# Reading an antibody interface with Entamoeba POP5

The target is POP5 from Entamoeba, a protein subunit of the RNA-processing enzymes ribonuclease P and MRP. The site combines a helical face with neighboring loops and a little strand, and the binder is an antibody Fv. All structures and binding outcomes here come from computation, not from measurement.

Target sequence: MVRVKSRYLLIHAVPSGIGEPIDIAKGEFQTLIVAGVRQLYGIFGAGCCLKTGIIYTNWLKTGIVIIKCRFERLNMIKTTMKYFGSERLPFPFKMNVVHVSGTIRSCKREAIKYDSRATF

Starting Fv: VH: QVQLVQSGAEVKKPGASVKVSCKAFGYTFIKYSIHWVRQAPGQGLEWVGWIYIAIDLINYAQKFQGRVTMTRDTSISTAYMELSRLRSDDTAVYYCARAKRIMSPLDIWGQGTMVTVSS VL: DIQMTQSPSSVSASVGDRVTIACRASESVEKFLNWYQQRPGKAPQLLIYAADKLQSGVPSRFSGSGSGTDFTLTINSLQPEDFATYYCQQSSSLSSTFGGGTKLEIK

This is the structural model for those sequences.
Amino acid sequence: MVRVKSRYLLIHAVPSGIGEPIDIAKGEFQTLIVAGVRQLYGIFGAGCCLKTGIIYTNWLKTGIVIIKCRFERLNMIKTTMKYFGSERLPFPFKMNVVHVSGTIRSCKREAIKYDSRATF
Amino acid sequence: QVQLVQSGAEVKKPGASVKVSCKAFGYTFIKYSIHWVRQAPGQGLEWVGWIYIAIDLINYAQKFQGRVTMTRDTSISTAYMELSRLRSDDTAVYYCARAKRIMSPLDIWGQGTMVTVSS
Amino acid sequence: DIQMTQSPSSVSASVGDRVTIACRASESVEKFLNWYQQRPGKAPQLLIYAADKLQSGVPSRFSGSGSGTDFTLTINSLQPEDFATYYCQQSSSLSSTFGGGTKLEIK
């Protein structure tokens, strides 16, 4: 079995309930991810996700976000993103995971399709 | 009409505690965070902390860690800030303010609650 | 914590004047910088968010600029109701901080 260390998620974030997009600091988004995991999986689950990295954000133009997580946490993070903007995680935007890859290069290549001026 | 309405002025002795309430009107309370900001007489604004209402996620300024507790009751759309072991330099107006997310701009402010700490 | 330094601490100006208020952060806050107006005896009110975006209902004589560490609030054609204290606030960190304020006095 191939052992993999990290996964990169390309996410398209869409504001919900409000027509004006708001730029979100990386630290704020990190807090929402950890809070979402805690809500769904408890305090121990949240502790496991402290090493989730925010690689790229472009909230105002494209809504594109790239995050990095350990492979062992991928399904938990994907599920958490799925519930953003739902009654379980009533944050004011939805998170659509549009691509997952084992390399940042593959994820950046997909991101360019959404944001031709993306830089890392 | 979107507004935040705070509890009335309080006079306390050193060593006591105070609990200020902040009731939300005209919007979906659980979709926002509430920040608490204080202002001593003749002084500037000092951030105390925030609470994200939907999931009781909190963060306090380090200066207040261990003395402040922020809570909410979603059934009555009300946030609370409790400050314990009061001292004279805690005399201030305490504001609650709404932020769209956690650190989004504070777009709606309560009227303020004067807390006076004197012997 | 990110330190926010405002200058000047006070300014006197006449109706019709152009006033500029500066705010400097101890480290980059990108564009996560807000401006508030506080009239005497009143709660603060949001003027500018994201460094340069006007809050709804704010007169166009107010403008903000800057990114990173250096930010400016400008009031063109000062009006009598602009007599107030102005605060900047960084919202880049989870622990927000305010500048020390700038009191604007009308001559």

Numbering is sequential along each chain. Binder residues carry VH or VL, and unprefixed residues belong to POP5. Each mutant is made from and compared with the parent, the best design so far.

## The heavy-chain loops

What happens when VH A54Y puts a large ring in CDR-H2?

Prediction: The change is neutral, and the parent stays. Alanine touches only P90, while tyrosine also packs against Q39, R88 and L89 and hydrogen-bonds to Q39 and the R88 backbone. VH K31 gains contact with P90, but VH Y52 loses its hydrogen bond there, so gains and losses may cancel.

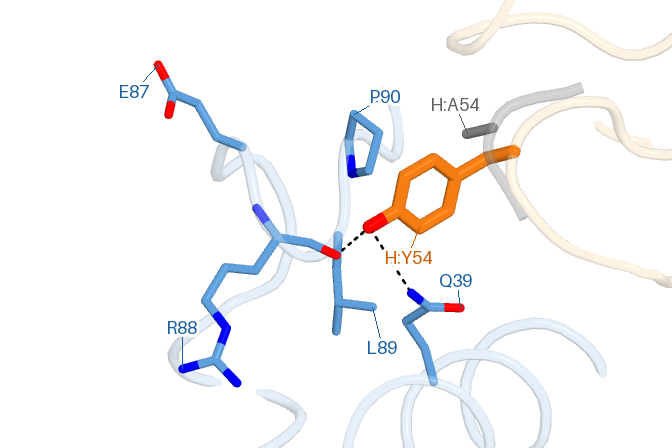
VH A54Y near Q39, R88, L89 and P90, with the old side chain gray, the new one orange and target residues blue. Throughout, dashed lines are the polar contacts of just the one model drawn; a bond that most other predictions lack is treated as absent in the text.

Does VH K100R, exchanging one positive residue for another in CDR-H3, matter?

Prediction: The calculation favors it, and this mutant becomes the parent. Lysine has no lasting contact with the target, whereas arginine hydrogen-bonds to the S16 backbone and rests against P92. Neighboring VH R101 also gains packing against E28. Arginine's longer reach and extra hydrogen-bond donors probably suit the loop backbone.

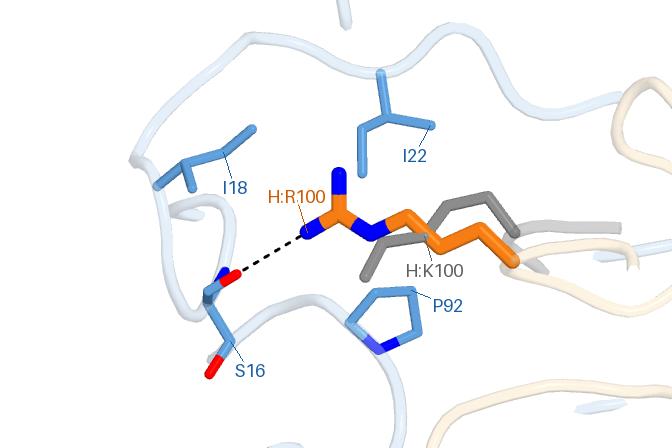
VH K100R with S16, I18, I22 and P92.

## Around target residues 22 to 28 and 90 to 93

What does enlarging a CDR-L1 ring through VL F32W do?

Prediction: It is harmless but brings no advantage, so phenylalanine stays. Both rings lie against D23, I24 and A25. A salt bridge appears between VL K31 and D23, while VH R101 loses contact with P92.

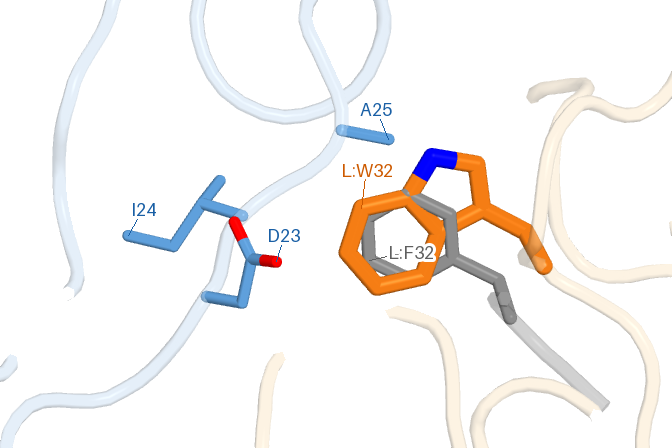
VL F32W beside D23, I24 and A25.

How does VH R101K, which keeps the charge in CDR-H3, compare?

Prediction: This mutant is inferior by the score and is set aside. The parent's arginine forms a salt bridge with E28, hydrogen-bonds to the D23 backbone and packs against I24, E28 and P92. The lysine mutant cannot be placed reliably, so its contacts offer no explanation, but charge alone seems insufficient.

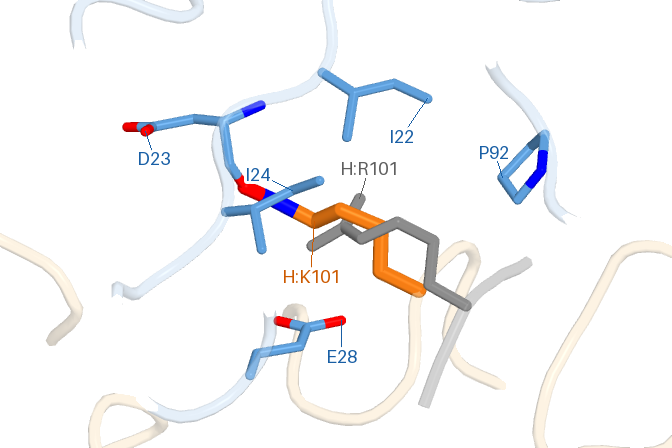
VH R101K with I22, D23, I24, E28 and P92.

What follows when VH Y52V trades a CDR-H2 ring for a short, branched side chain?

Prediction: The change is strongly deleterious, and tyrosine is kept. Tyrosine hydrogen-bonds to the P90 backbone and leans on F91. The mutant's position on the target is uncertain, but valine has neither the hydroxyl nor the reach, which plausibly accounts for the cost.

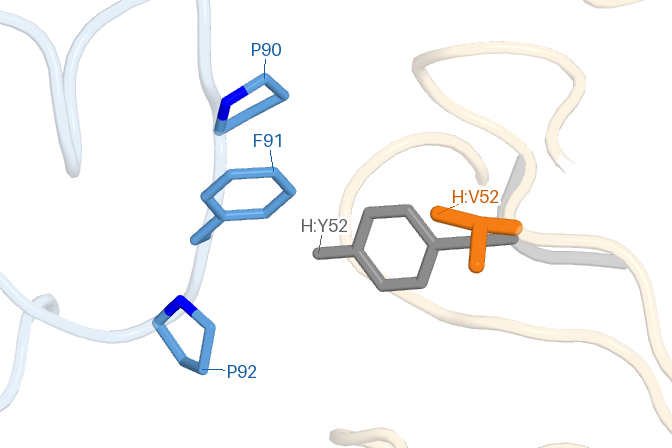
VH Y52V, laid onto the parent's pose, with P90, F91 and P92.

What if VH R101F replaces the CDR-H3 charge with an aromatic ring?

Prediction: The result is neutral, leaving the parent unchanged. Arginine's salt bridge and hydrogen bond disappear, but phenylalanine keeps the contacts with I24, E28 and P92 and adds I22, L32 and F93. VH I102 meanwhile loses L32. Packing in these largely nonpolar surroundings may repay the missing polar bonds.

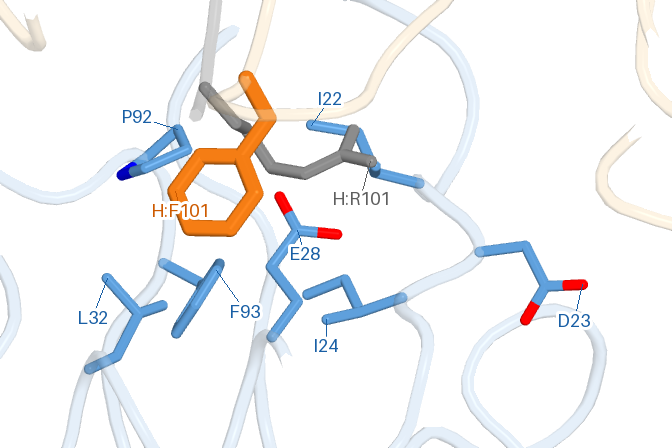
VH R101F among I22, I24, E28, L32, P92 and F93.

And how does a small polar residue, VH R101T, fare there?

Prediction: It is expected to boost binding and is carried forward. Threonine packs against I22, I24 and P92, with a hydrogen bond to E28 replacing the salt bridge. VH R100 gains contact with I22 and a bond to the E20 backbone, and VH I30 reaches P90. Arginine's bond to D23 goes, as does that of VH Y52 to P90.

Since lysine does worse than arginine and phenylalanine ties with it, fit seems to count for more than charge. Threonine may satisfy E28 while letting its neighbors settle closer.

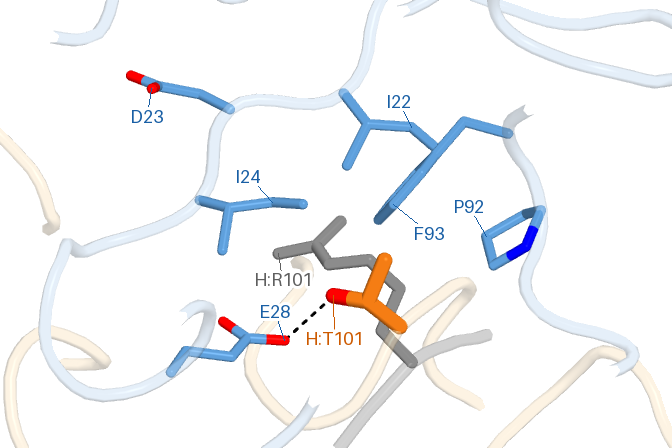
VH R101T with I22, I24, E28 and P92.

What comes of VL F32K, which puts a positive charge near acidic D23?

Prediction: The calculation disfavors it, and the parent stands. Lysine hydrogen-bonds to the D23 backbone but forms no salt bridge. The ring's packing across D23, I24 and A25 is lost, and VH T101 loses P92. The new bond apparently cannot replace that broad contact.

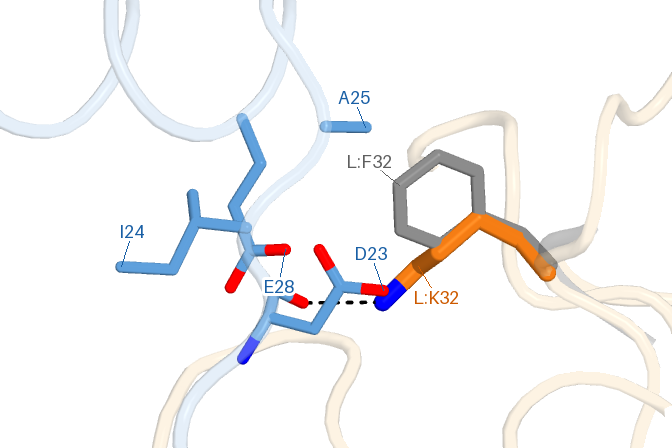
VL F32K near D23, I24, A25 and E28.

How does VH M103K, a lysine in CDR-H3 near E28, turn out?

Prediction: It is very harmful, so methionine remains. Methionine lies against E28 while its own backbone hydrogen-bonds to that residue. No dependable bound arrangement emerges for the mutant. One possibility is that lysine pays too much to shed water here, despite the opposite charge nearby.

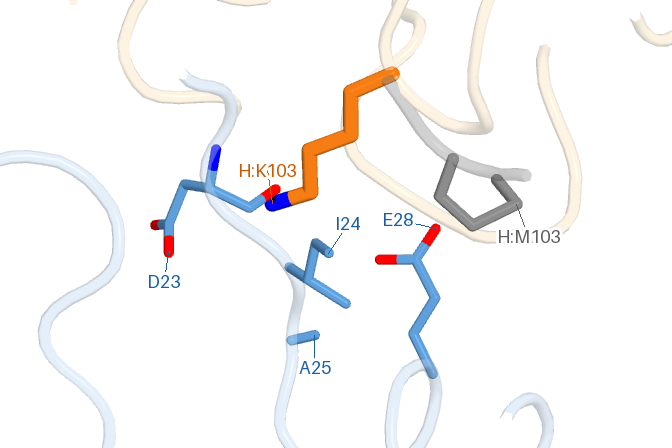
VH M103K with D23, I24, A25 and E28.

What is the effect of VL F32I, which stays hydrophobic without a ring?

Prediction: Modelled binding is greatly diminished, and the change is dropped. Isoleucine retains A25 but loses D23 and I24. Covering this loop seems to depend on shape and reach as well as hydrophobicity.

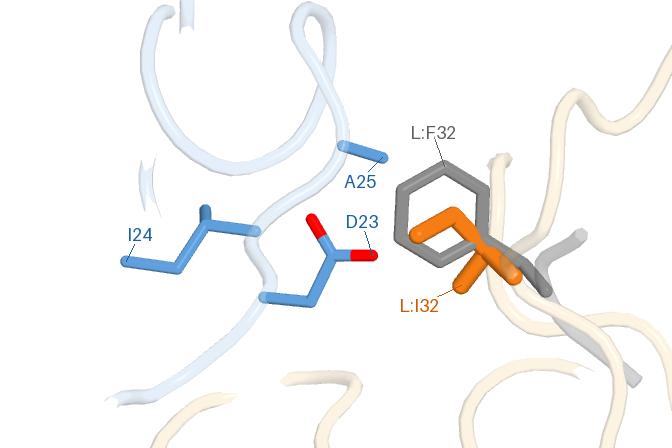
VL F32I beside D23, I24 and A25.

## The helical face and the light-chain contacts

Does moving a side-chain branch in CDR-H3, as VH I102L does, make a difference?

Prediction: The change is beneficial and gives a new parent. Leucine keeps the backbone hydrogen bond to E28 and the packing against E28 and L32, and it adds T31. VH L57 also reaches T31 and VH Y52 regains its bond to P90, though VH R100 loses its bond to S16. Branching farther from the backbone may fit the helix better.

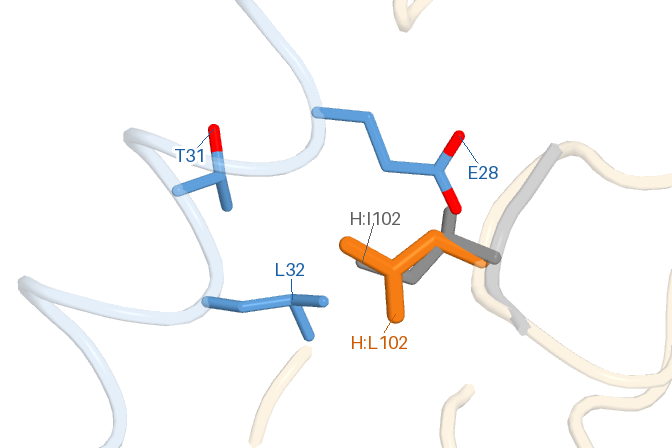
VH I102L with E28, T31 and L32.

What does VL K53R do in CDR-L2?

Prediction: It is neutral and is not kept. Lysine only grazes L60, and arginine makes fuller contact, while VH R100 recovers its bond to S16. These additions seem to contribute little.

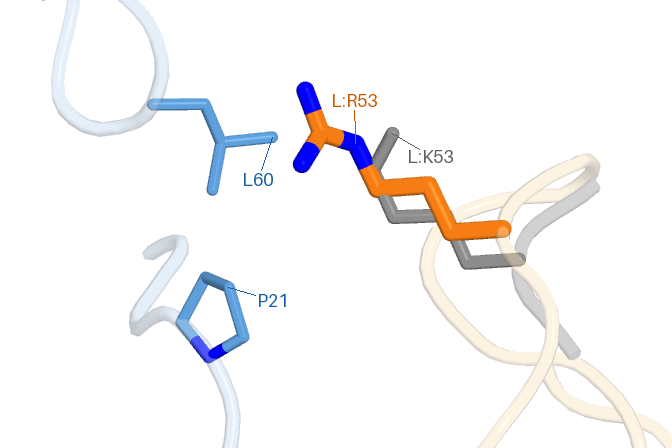
VL K53R near P21 and L60.

How does shifting the branch in CDR-L3, with VL L94I, compare?

Prediction: The mutant is about level by the score, and leucine stays. Leucine sits against E28 and T31, whereas isoleucine merely brushes them and G27, and VH L57 loses T31. The position appears to tolerate looser packing.

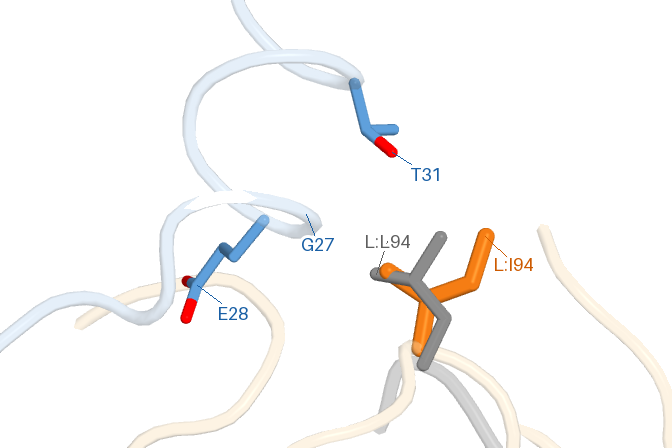
VL L94I with G27, E28 and T31.

What happens when VL F32N brings a short amide to CDR-L1?

Prediction: The calculation strongly disfavors it, and the parent is retained. Like isoleucine, asparagine touches A25 but not D23 or I24, and VH I55 also loses Q39. Only tryptophan matches phenylalanine here, which suggests that a flat ring spanning the loop is what matters.

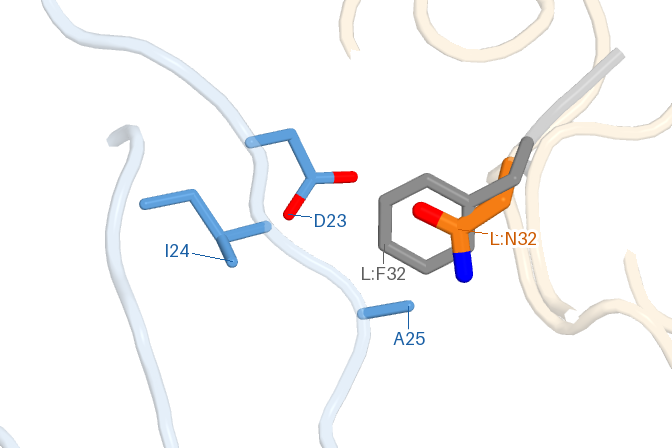
VL F32N beside D23, I24 and A25.

## The whole interface

The best design of the series carries VH K100R, VH R101T and VH I102L. It is predicted to be far superior to the start, with moderate confidence in the modelled interface.

Final Fv: VH: QVQLVQSGAEVKKPGASVKVSCKAFGYTFIKYSIHWVRQAPGQGLEWVGWIYIAIDLINYAQKFQGRVTMTRDTSISTAYMELSRLRSDDTAVYYCARARTLMSPLDIWGQGTMVTVSS VL: DIQMTQSPSSVSASVGDRVTIACRASESVEKFLNWYQQRPGKAPQLLIYAADKLQSGVPSRFSGSGSGTDFTLTINSLQPEDFATYYCQQSSSLSSTFGGGTKLEIK

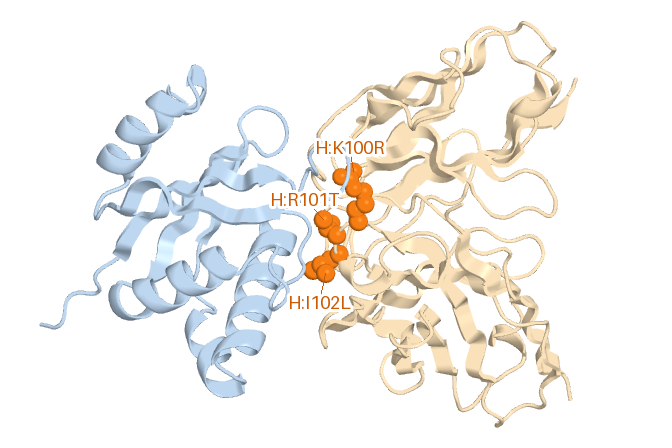
The final complex, with the target pale blue, the binder pale orange and side chains that differ from the start as orange spheres.

What does POP5 want from a binder? The predictions favor a CDR-H3 gathered around E28, which takes hydrogen bonds from VH T101 and the backbones of VH L102 and VH M103. They prefer arginine at VH 100 to reach the backbone of I18 and E20, compact threonine at VH 101, leucine at VH 102 against the helix, and uncharged methionine at VH 103.

On the flanks, they favor aromatic rings: tyrosine at VH 52 against P90 and F91, and phenylalanine or tryptophan at VL 32 across D23 to A25. VH 54, VL 53 and VL 94 tolerate the changes tried, without gain. The calculations argue against giving up either ring, and against lysine at VH 101, VH 103 or VL 32, even with acidic target residues close by.